# A nanobody against bacterial single-stranded DNA-binding protein

The target is a bacterial single-stranded DNA-binding protein, which coats exposed DNA during replication and repair.

Target sequence: MRGVNKVILVGSLGANPQSKNFPNGGSYAQFSIATSERWQDQRSGEWRENTEWHRIVAYGRLGEIALQYLTKGAKVYIEGSLHTRKWTDEKRIERYVTEVKVIQMQRLDTQPIANPV

Starting nanobody: QVQLQESGGGLVQAGGSLRLSCAASGRTSSIISMGWFRQAPGKEREFVATIFRKGNLTYYTDSVKGRFTISRDNAKNTVYLQMNSLKPDDTAVYYCAASLKLYFNVDLEGAYGYWGQGTQVTVSS

Modelled complex:
Amino acid sequence: MRGVNKVILVGSLGANPQSKNFPNGGSYAQFSIATSERWQDQRSGEWRENTEWHRIVAYGRLGEIALQYLTKGAKVYIEGSLHTRKWTDEKRIERYVTEVKVIQMQRLDTQPIANPV
Amino acid sequence: QVQLQESGGGLVQAGGSLRLSCAASGRTSSIISMGWFRQAPGKEREFVATIFRKGNLTYYTDSVKGRFTISRDNAKNTVYLQMNSLKPDDTAVYYCAASLKLYFNVDLEGAYGYWGQGTQVTVSS
Repeated sequence: MRGVNKVILVGSLGANPQSKNFPNGGSYAQFSIATSERWQDQRSGEWRENTEWHRIVAYGRLGEIALQYLTKGAKVYIEGSLHTRKWTDEKRIERYVTEVKVIQMQRLDTQPIANPV
Repeated sequence: QVQLQESGGGLVQAGGSLRLSCAASGRTSSIISMGWFRQAPGKEREFVATIFRKGNLTYYTDSVKGRFTISRDNAKNTVYLQMNSLKPDDTAVYYCAASLKLYFNVDLEGAYGYWGQGTQVTVSS
């Protein structure tokens, strides 16, 4: 083993997953999850909160299931790895984005399966 | 809780077909996915196919793609496995499984909390 690249997250979706297309015609799911921490400031006694957003990509069957079953506010457990990709924006500037590639995922909250409408 | 009852197993010649059924009872409205696993003598139980309630998402192990089709009848709470072009290697006890939770790794036994008793499928050469 030449190192460890492992991410474990428990958080909530900020929006419904989006389907994205590979150039060769396949697709994957992209979404963001929020993780929050809360602490008490030792000097003031005030409670503080910080929220971090994590960009998630899910390929193959993981992506297909995510697109069908995950919605804004869903709470999920994720195991994955960090991957950084390069892309060129509208101004021809190279940008880098770090994403979590899902290896394993489970929905933690209960969501109604039946659709009443 | 959920109870599962398989049926439709039996003896068939190579190249033949069988259709397995799995009837679910109990808290069936809570079922997210149902699938099939099989266990040949002396081997570990292996994933065959699964179907999700929403979106009709279906997934198969590679060795059965193109030959097996999983389907469901929502009104009867029943899942079917149509097995065509059967081979002697398909001989096994076939188990129905159900999950009330959303697991994304569908080919793992741990994703399914409820299991049937199994039905024997024997494919003669």

Residues are numbered sequentially along each chain, not by an antibody scheme. Nothing here has been tested at the bench: structures and effects on binding are all computed.

The starting design sits against a target helix, around R61 to Y69, and a neighbouring strand. The binder's F52, L57 and Y59, in CDR2, lie along the helix. Its CDR3 pairs with the strand through backbone hydrogen bonds, from L102 to target R107 and from F104 to target M105, while the F104 ring settles between helix and strand. Each variant is made from the best design so far and compared with it. Mutations always refer to the binder.

## The helix face and the strand beside it

Q: How would you characterise the impact of L57R/N105Y on the bound state?

A: The bound state is predicted to be greatly destabilised. Binder L57 rests on target E64, I65 and Q68, and binder N105 on target Q104. Both replacements are larger and may crowd these sites, but the variant cannot be placed reliably, so the cause is uncertain.

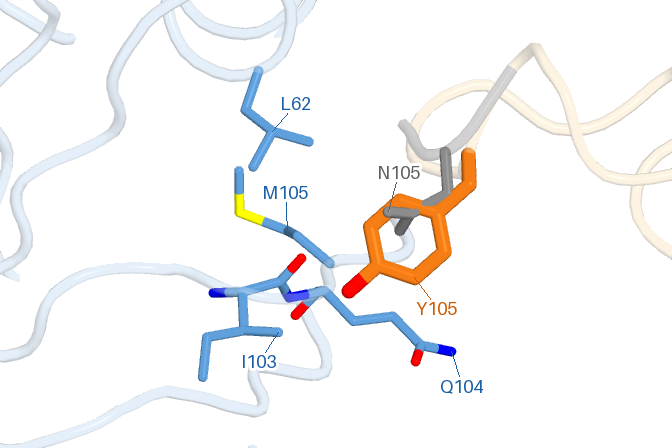
N105Y, laid onto the earlier design's pose, near target L62, I103, Q104 and M105, with the old side chain gray, the new one orange and target residues blue. Throughout, dashed lines are the polar contacts of just the one model drawn; the discussion ignores those that don't recur across predictions.

Q: How does F52Y/Y59W alter the way the binder recognises the target?

A: Predicted recognition worsens sharply, with no dependable pose. Binder F52 covers target I65 and Y69, while binder Y59 meets R61 and I65 and hydrogen-bonds to E64. Tryptophan lacks the hydroxyl that probably makes that bond, and tyrosine at 52 brings a polar group to a greasy contact.

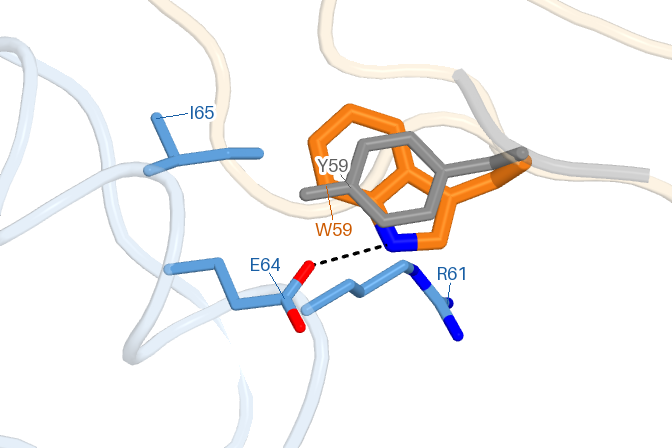
Y59W beside target R61, E64 and I65.

Q: Does F104L/L108R hurt or help binding?

A: It is predicted to help, and both mutations are carried forward. Leucine at 104 gives up target L70 and Q106 but keeps L62, I65, A66 and M105, with the backbone bond. Binder L102 now reaches target L70, and binder N105 bonds to the backbone of target M105, so the smaller side chain may let the loop seat better. Binder R108 also hydrogen-bonds to target Q104, where leucine had no steady contact. This variant alone cannot divide the credit.

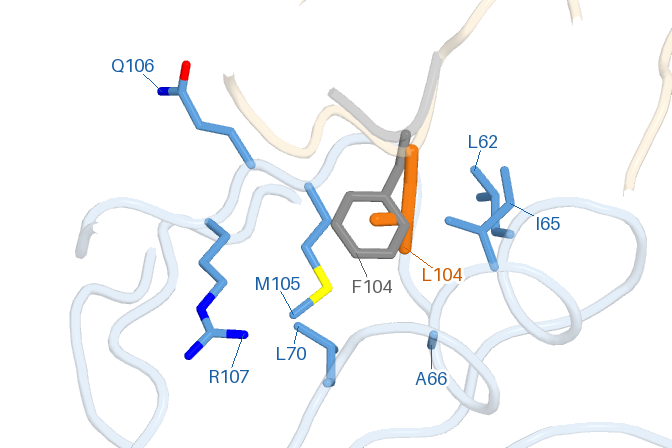
F104L among target L62, I65, A66, L70, M105, Q106 and R107.

Q: Is L57M/N105I deleterious to binding?

A: Yes, severely so in the prediction. Methionine at 57 adds target E64 and Y69 to leucine's contacts, and isoleucine at 105 touches target L62, I103 and Q104. However, asparagine's hydrogen bonds to the backbone of target I103 and M105 disappear, as does binder R108's bond. Extra packing seems a poor trade for polar bonds along the strand.

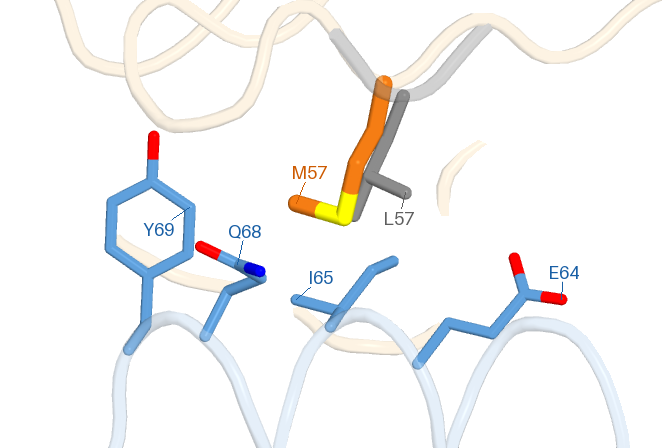
L57M beside target E64, I65, Q68 and Y69.

Q: What does K54Y/N105F do to the bound state?

A: The modelled bound state is strongly destabilised, and its geometry is uncertain. Binder K54 contacts target Y69 and bonds to the backbone of Q68. An aromatic ring may fit poorly there, and phenylalanine at 105 has no amide to offer the strand's backbone.

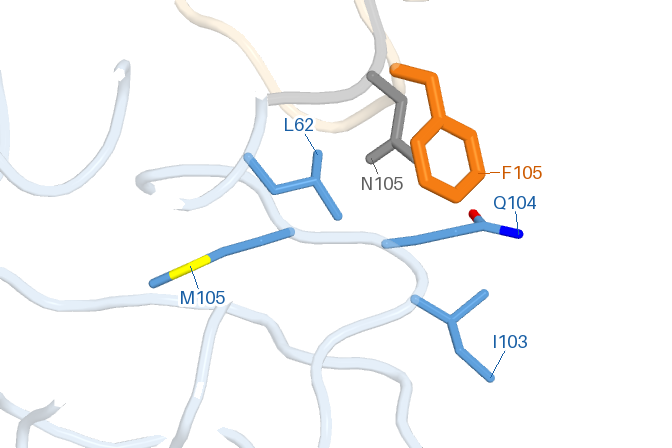
N105F, laid onto the earlier design's pose, near target L62, I103, Q104 and M105.

## CDR1, CDR2 and the end of the helix

Q: How does M34T/N56G alter recognition of the target?

A: Predicted recognition improves, and both mutations are kept. Position 34, in CDR1, has no steady target contact before or after, and glycine at 56 only grazes target Y69. Binder L57 gains Y69 and binder V106 gains I65, while binder I32 and K54 lose their packing against Y69, and K54 its bond to Q68. Glycine may ease the CDR2 turn, but the contacts give no clear explanation.

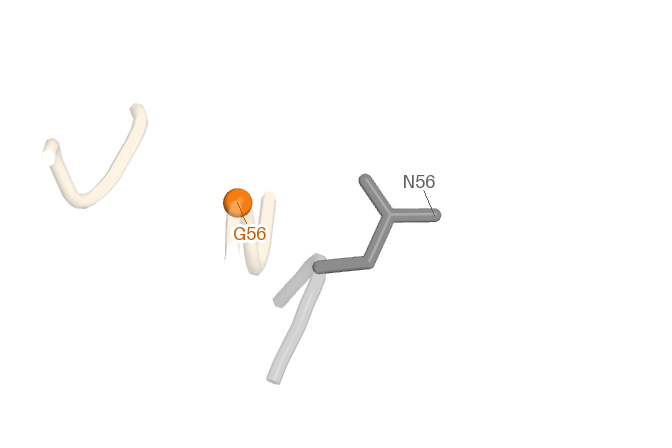
N56G, with no target residue close enough to be drawn.

Q: Does Y59P/L102I hurt or help binding?

A: It is predicted to hurt badly. Proline at 59 retains only target R61, losing I65 and the hydrogen bond to E64. Isoleucine at 102 stays paired with target R107 but no longer reaches Y69 or L70, perhaps because it branches closer to the backbone. Binder F47 picks up target R61 and binder L104 picks up L70, apparently without compensating.

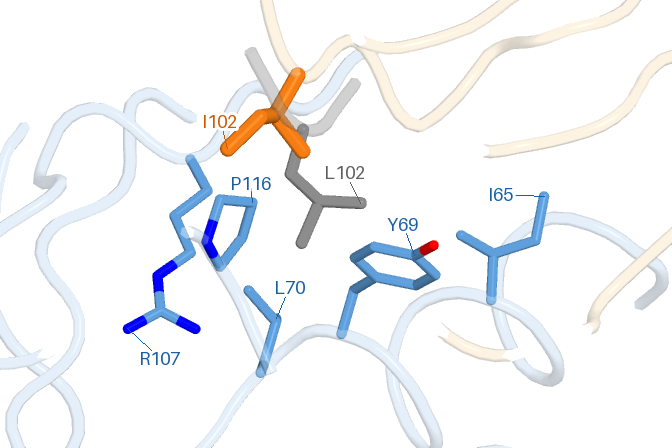
L102I with target I65, Y69, L70, R107 and P116.

## CDR3 between helix and strand

Q: Is V106T/D107Y deleterious to binding?

A: Yes, the predicted loss is large, and no trustworthy pose emerges. Binder V106 leans on target I65, and binder D107 forms a salt bridge with target R61. Threonine makes the first contact more polar and tyrosine removes the negative charge from the second; either could be responsible.

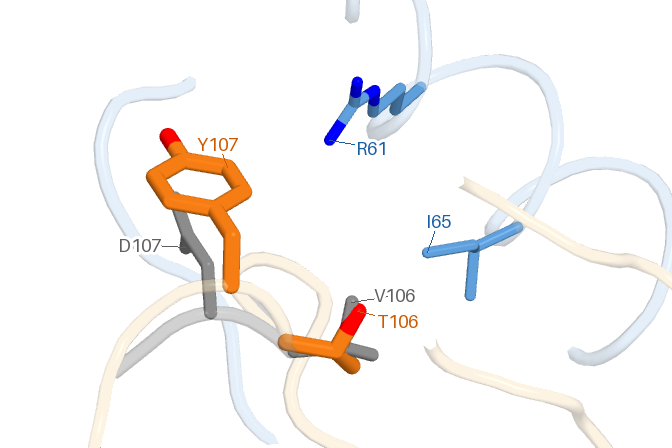
V106T and D107Y near target R61 and I65.

Q: How would you characterise the impact of G55T/L104V on the bound state?

A: It is predicted to be heavily destabilised, leaving the pose in doubt. Binder G55 only brushes target Q68 and Y69, but threonine could strain a turn suited to glycine. Valine at 104 may be too short for the pocket that leucine fills.

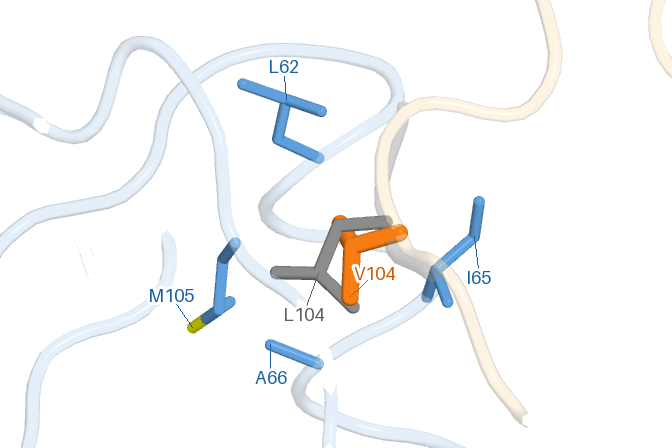
L104V among target L62, I65, A66 and M105.

Q: How does K54M/L104V change recognition?

A: Modelled recognition is much worse. Methionine at 54 keeps the backbone bond to target Y69 and adds a contact with I113. Valine at 104 keeps its backbone bond but loses target A66, and binder V106 leaves I65. An underfilled pocket would fit both valine variants, though each carries another mutation.

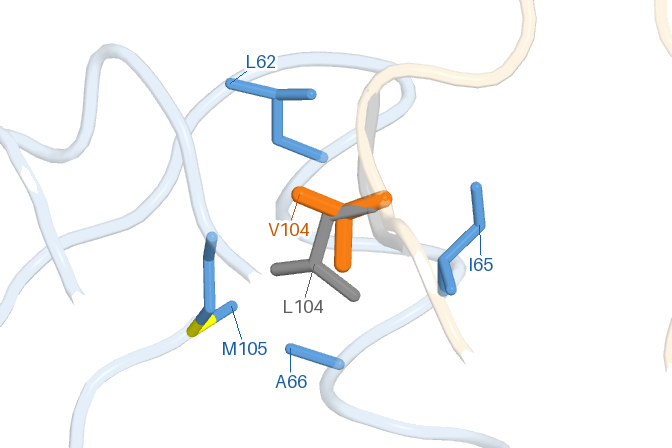
L104V with target L62, I65, A66 and M105.

Q: Does Y59N/L104M hurt or help binding?

A: It hurts predicted binding, and the pose shifts. Asparagine at 59 still bonds to target E64 and adds a bond to R61. Methionine at 104 trades target L62 and A66 for Y69, L70 and Q106. Binder L102 loses L70 and binder Y103 loses its hydrogen bond to target Q106, suggesting that the longer side chain unsettles its neighbours.

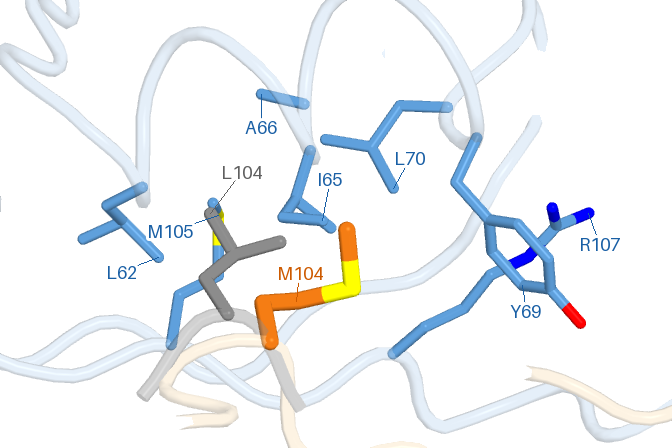
L104M among target L62, I65, A66, Y69, L70, M105 and R107.

## The rim at target Q104

Q: Is T58R/R108L deleterious to binding?

A: No, it is predicted to be about neutral, and it is not adopted. Neither residue at 58 has a steady target contact. Leucine at 108 replaces the hydrogen bond to target Q104 with simple packing, and binder V106 loses I65. That hydrogen bond looks dispensable.

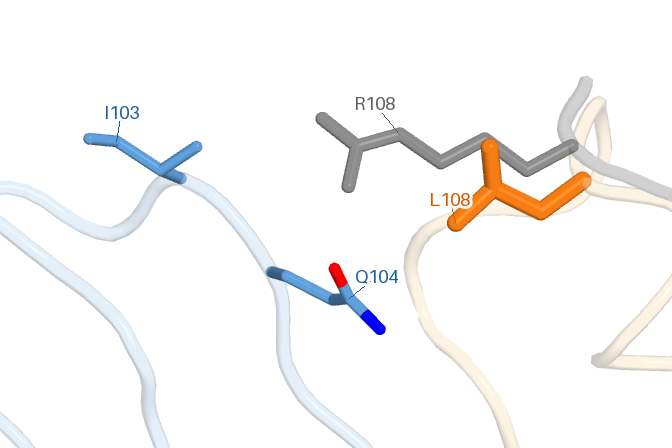
R108L near target I103 and Q104.

Q: What does T34M/R108L do to the bound state?

A: The predicted bound state is essentially unaltered, so the best design so far stands. Position 34 still has no steady contact, and leucine at 108 only skims target Q104. Both mutations undo halves of earlier gains, which hints that N56G and F104L mattered more than their partners.

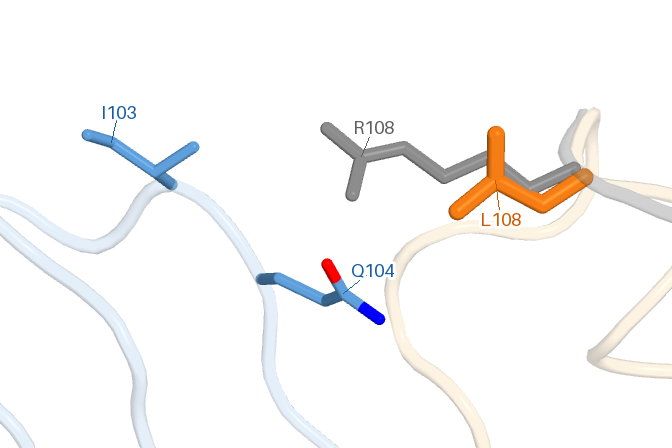
R108L beside target I103 and Q104.

## The pocket and the length of the strand

Q: How does L104F/V106I alter recognition of the target?

A: Predicted recognition worsens. Phenylalanine at 104 keeps leucine's packing partners and adds target L70, but the backbone bond to M105 goes and binder L102 loses L70. Isoleucine at 106 meets target R61 instead of I65, and binder R108's bond to Q104 is lost. The ring may be competing with L102 for space.

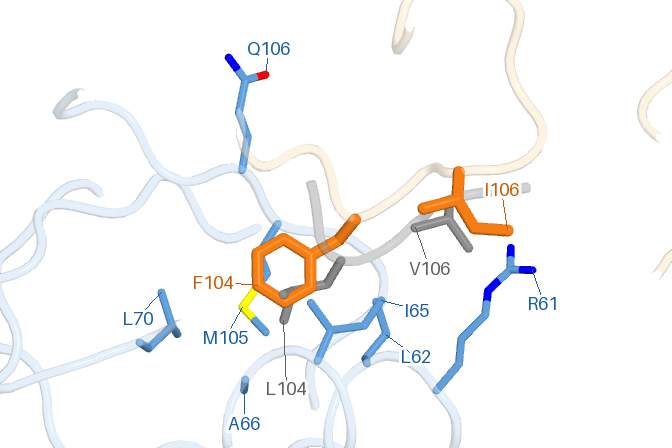
L104F and V106I among target R61, L62, I65, A66, L70, M105 and Q106.

Q: Does L104F/R108L hurt or help binding?

A: It is predicted to hurt greatly. The ring keeps the backbone bond but leaves target L62 for L70 and Q106, and binder L102 again loses L70. Leucine at 108 hardly meets target Q104. Since R108L is tolerated in other variants, phenylalanine is the likelier cause.

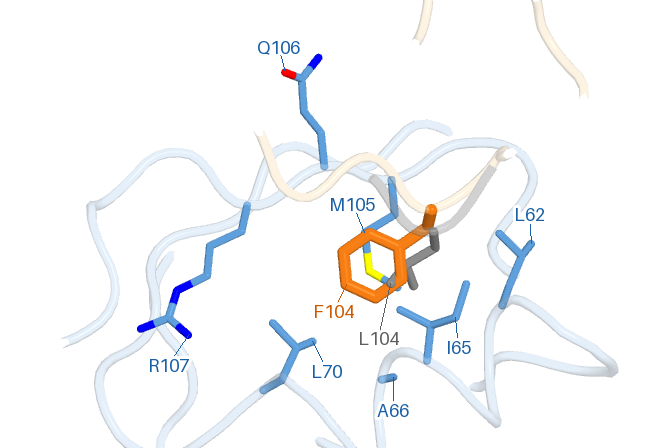
L104F among target L62, I65, A66, L70, M105, Q106 and R107.

Q: Is S99M/K101R deleterious to binding?

A: No, it is predicted to be advantageous, and both mutations are carried forward. Lysine at 101 only glances off target Q106 and R107. Arginine lies against R107 and hydrogen-bonds to the backbone of target L108, although binder L102 stops packing against R107. Arginine's longer reach plausibly extends the hold on the strand. Position 99 has no steady contact, but an indirect contribution is possible.

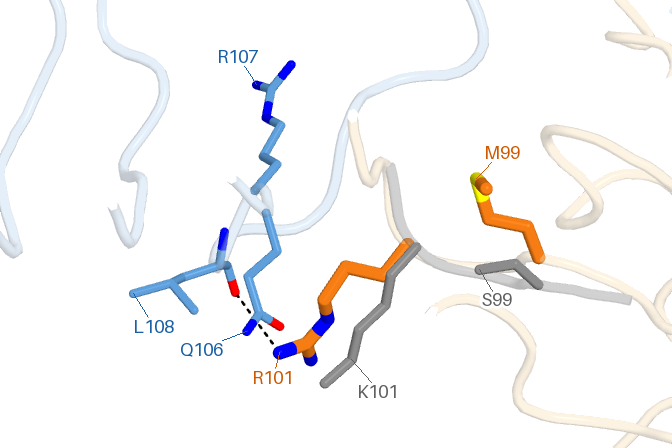
K101R and S99M near target Q106, R107 and L108.

Q: How would you characterise the impact of M99S/L104F on the bound state?

A: The computed bound state is greatly destabilised. Position 99 remains away from the target. Phenylalanine once more exchanges target L62 for L70 and Q106, and binder L102 loses L70. The recurring pattern points to the ring, though losing methionine may also matter.

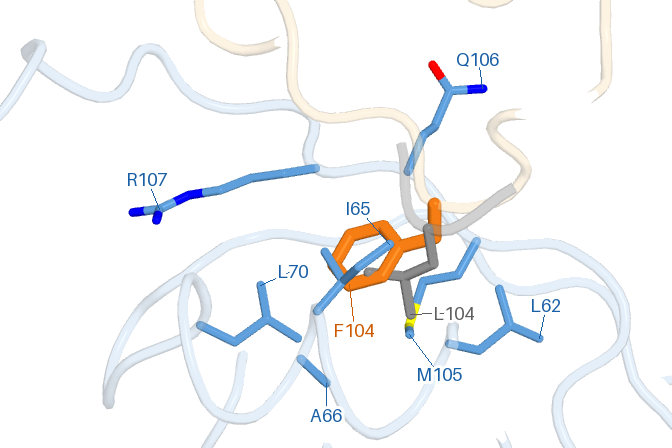
L104F with target L62, I65, A66, L70, M105, Q106 and R107.

Q: How does Y103V/R108L change recognition?

A: Predicted recognition is about the same, and the variant is not adopted. Valine at 103 still touches target Q106 but without tyrosine's hydrogen bond, and leucine at 108 swaps the bond to target Q104 for contact with R61. Binder L104 loses L62 and A66, while binder I32 and K54 regain packing against Y69 and binder L57 moves from Y69 to I65. These changes may offset each other.

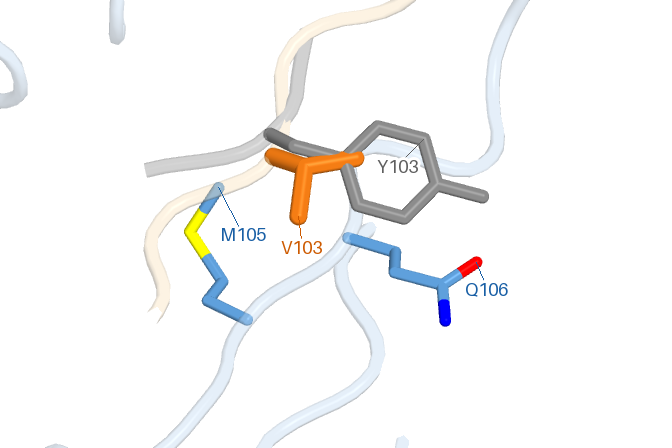
Y103V beside target M105 and Q106.

## What this target wants

The best design overall carries M34T/N56G/S99M/K101R/F104L/L108R. It is predicted to bind far better than the starting design, with a confidently modelled interface.

Final nanobody: QVQLQESGGGLVQAGGSLRLSCAASGRTSSIISTGWFRQAPGKEREFVATIFRKGGLTYYTDSVKGRFTISRDNAKNTVYLQMNSLKPDDTAVYYCAAMLRLYLNVDREGAYGYWGQGTQVTVSS

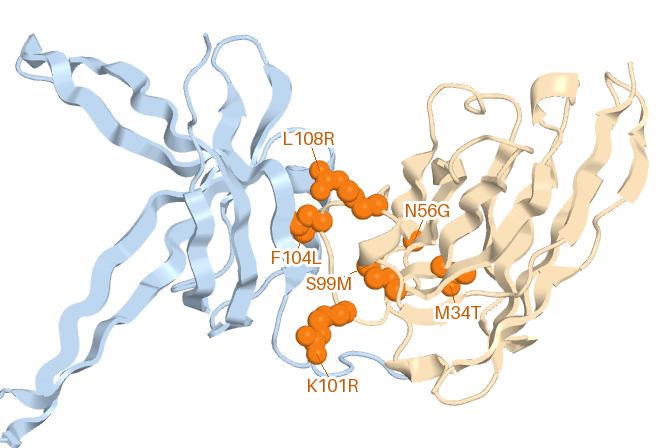
The whole final complex, with the target pale blue, the binder pale orange and side chains that differ from the start as orange spheres.

The predictions favor a CDR3 that pairs its backbone with target M105 and R107 and places a medium-sized hydrophobic side chain among target L62, I65, A66 and M105. Leucine at binder 104 suits that pocket and leaves target Y69 and L70 to binder L102. Variants with valine, methionine or phenylalanine at 104 all fare worse.

Along the strand, the predictions favor side chains that bond to the target's backbone: asparagine at binder 105 and arginine at 101. The bonds from binder Y103 and R108 to target glutamines appear less important.

On the helix, they favor keeping binder F52 and L57 as hydrophobic cover, Y59 for its bond to target E64, and glycine at 56. Binder D107 is also worth keeping as a possible charge partner for target R61.

The changes to avoid are hydrophobic or aromatic replacements for binder N105, a poorly sized residue at 104, and loss of the helix contacts at 59 and 102. Because every variant pairs mutations, these preferences remain inferences.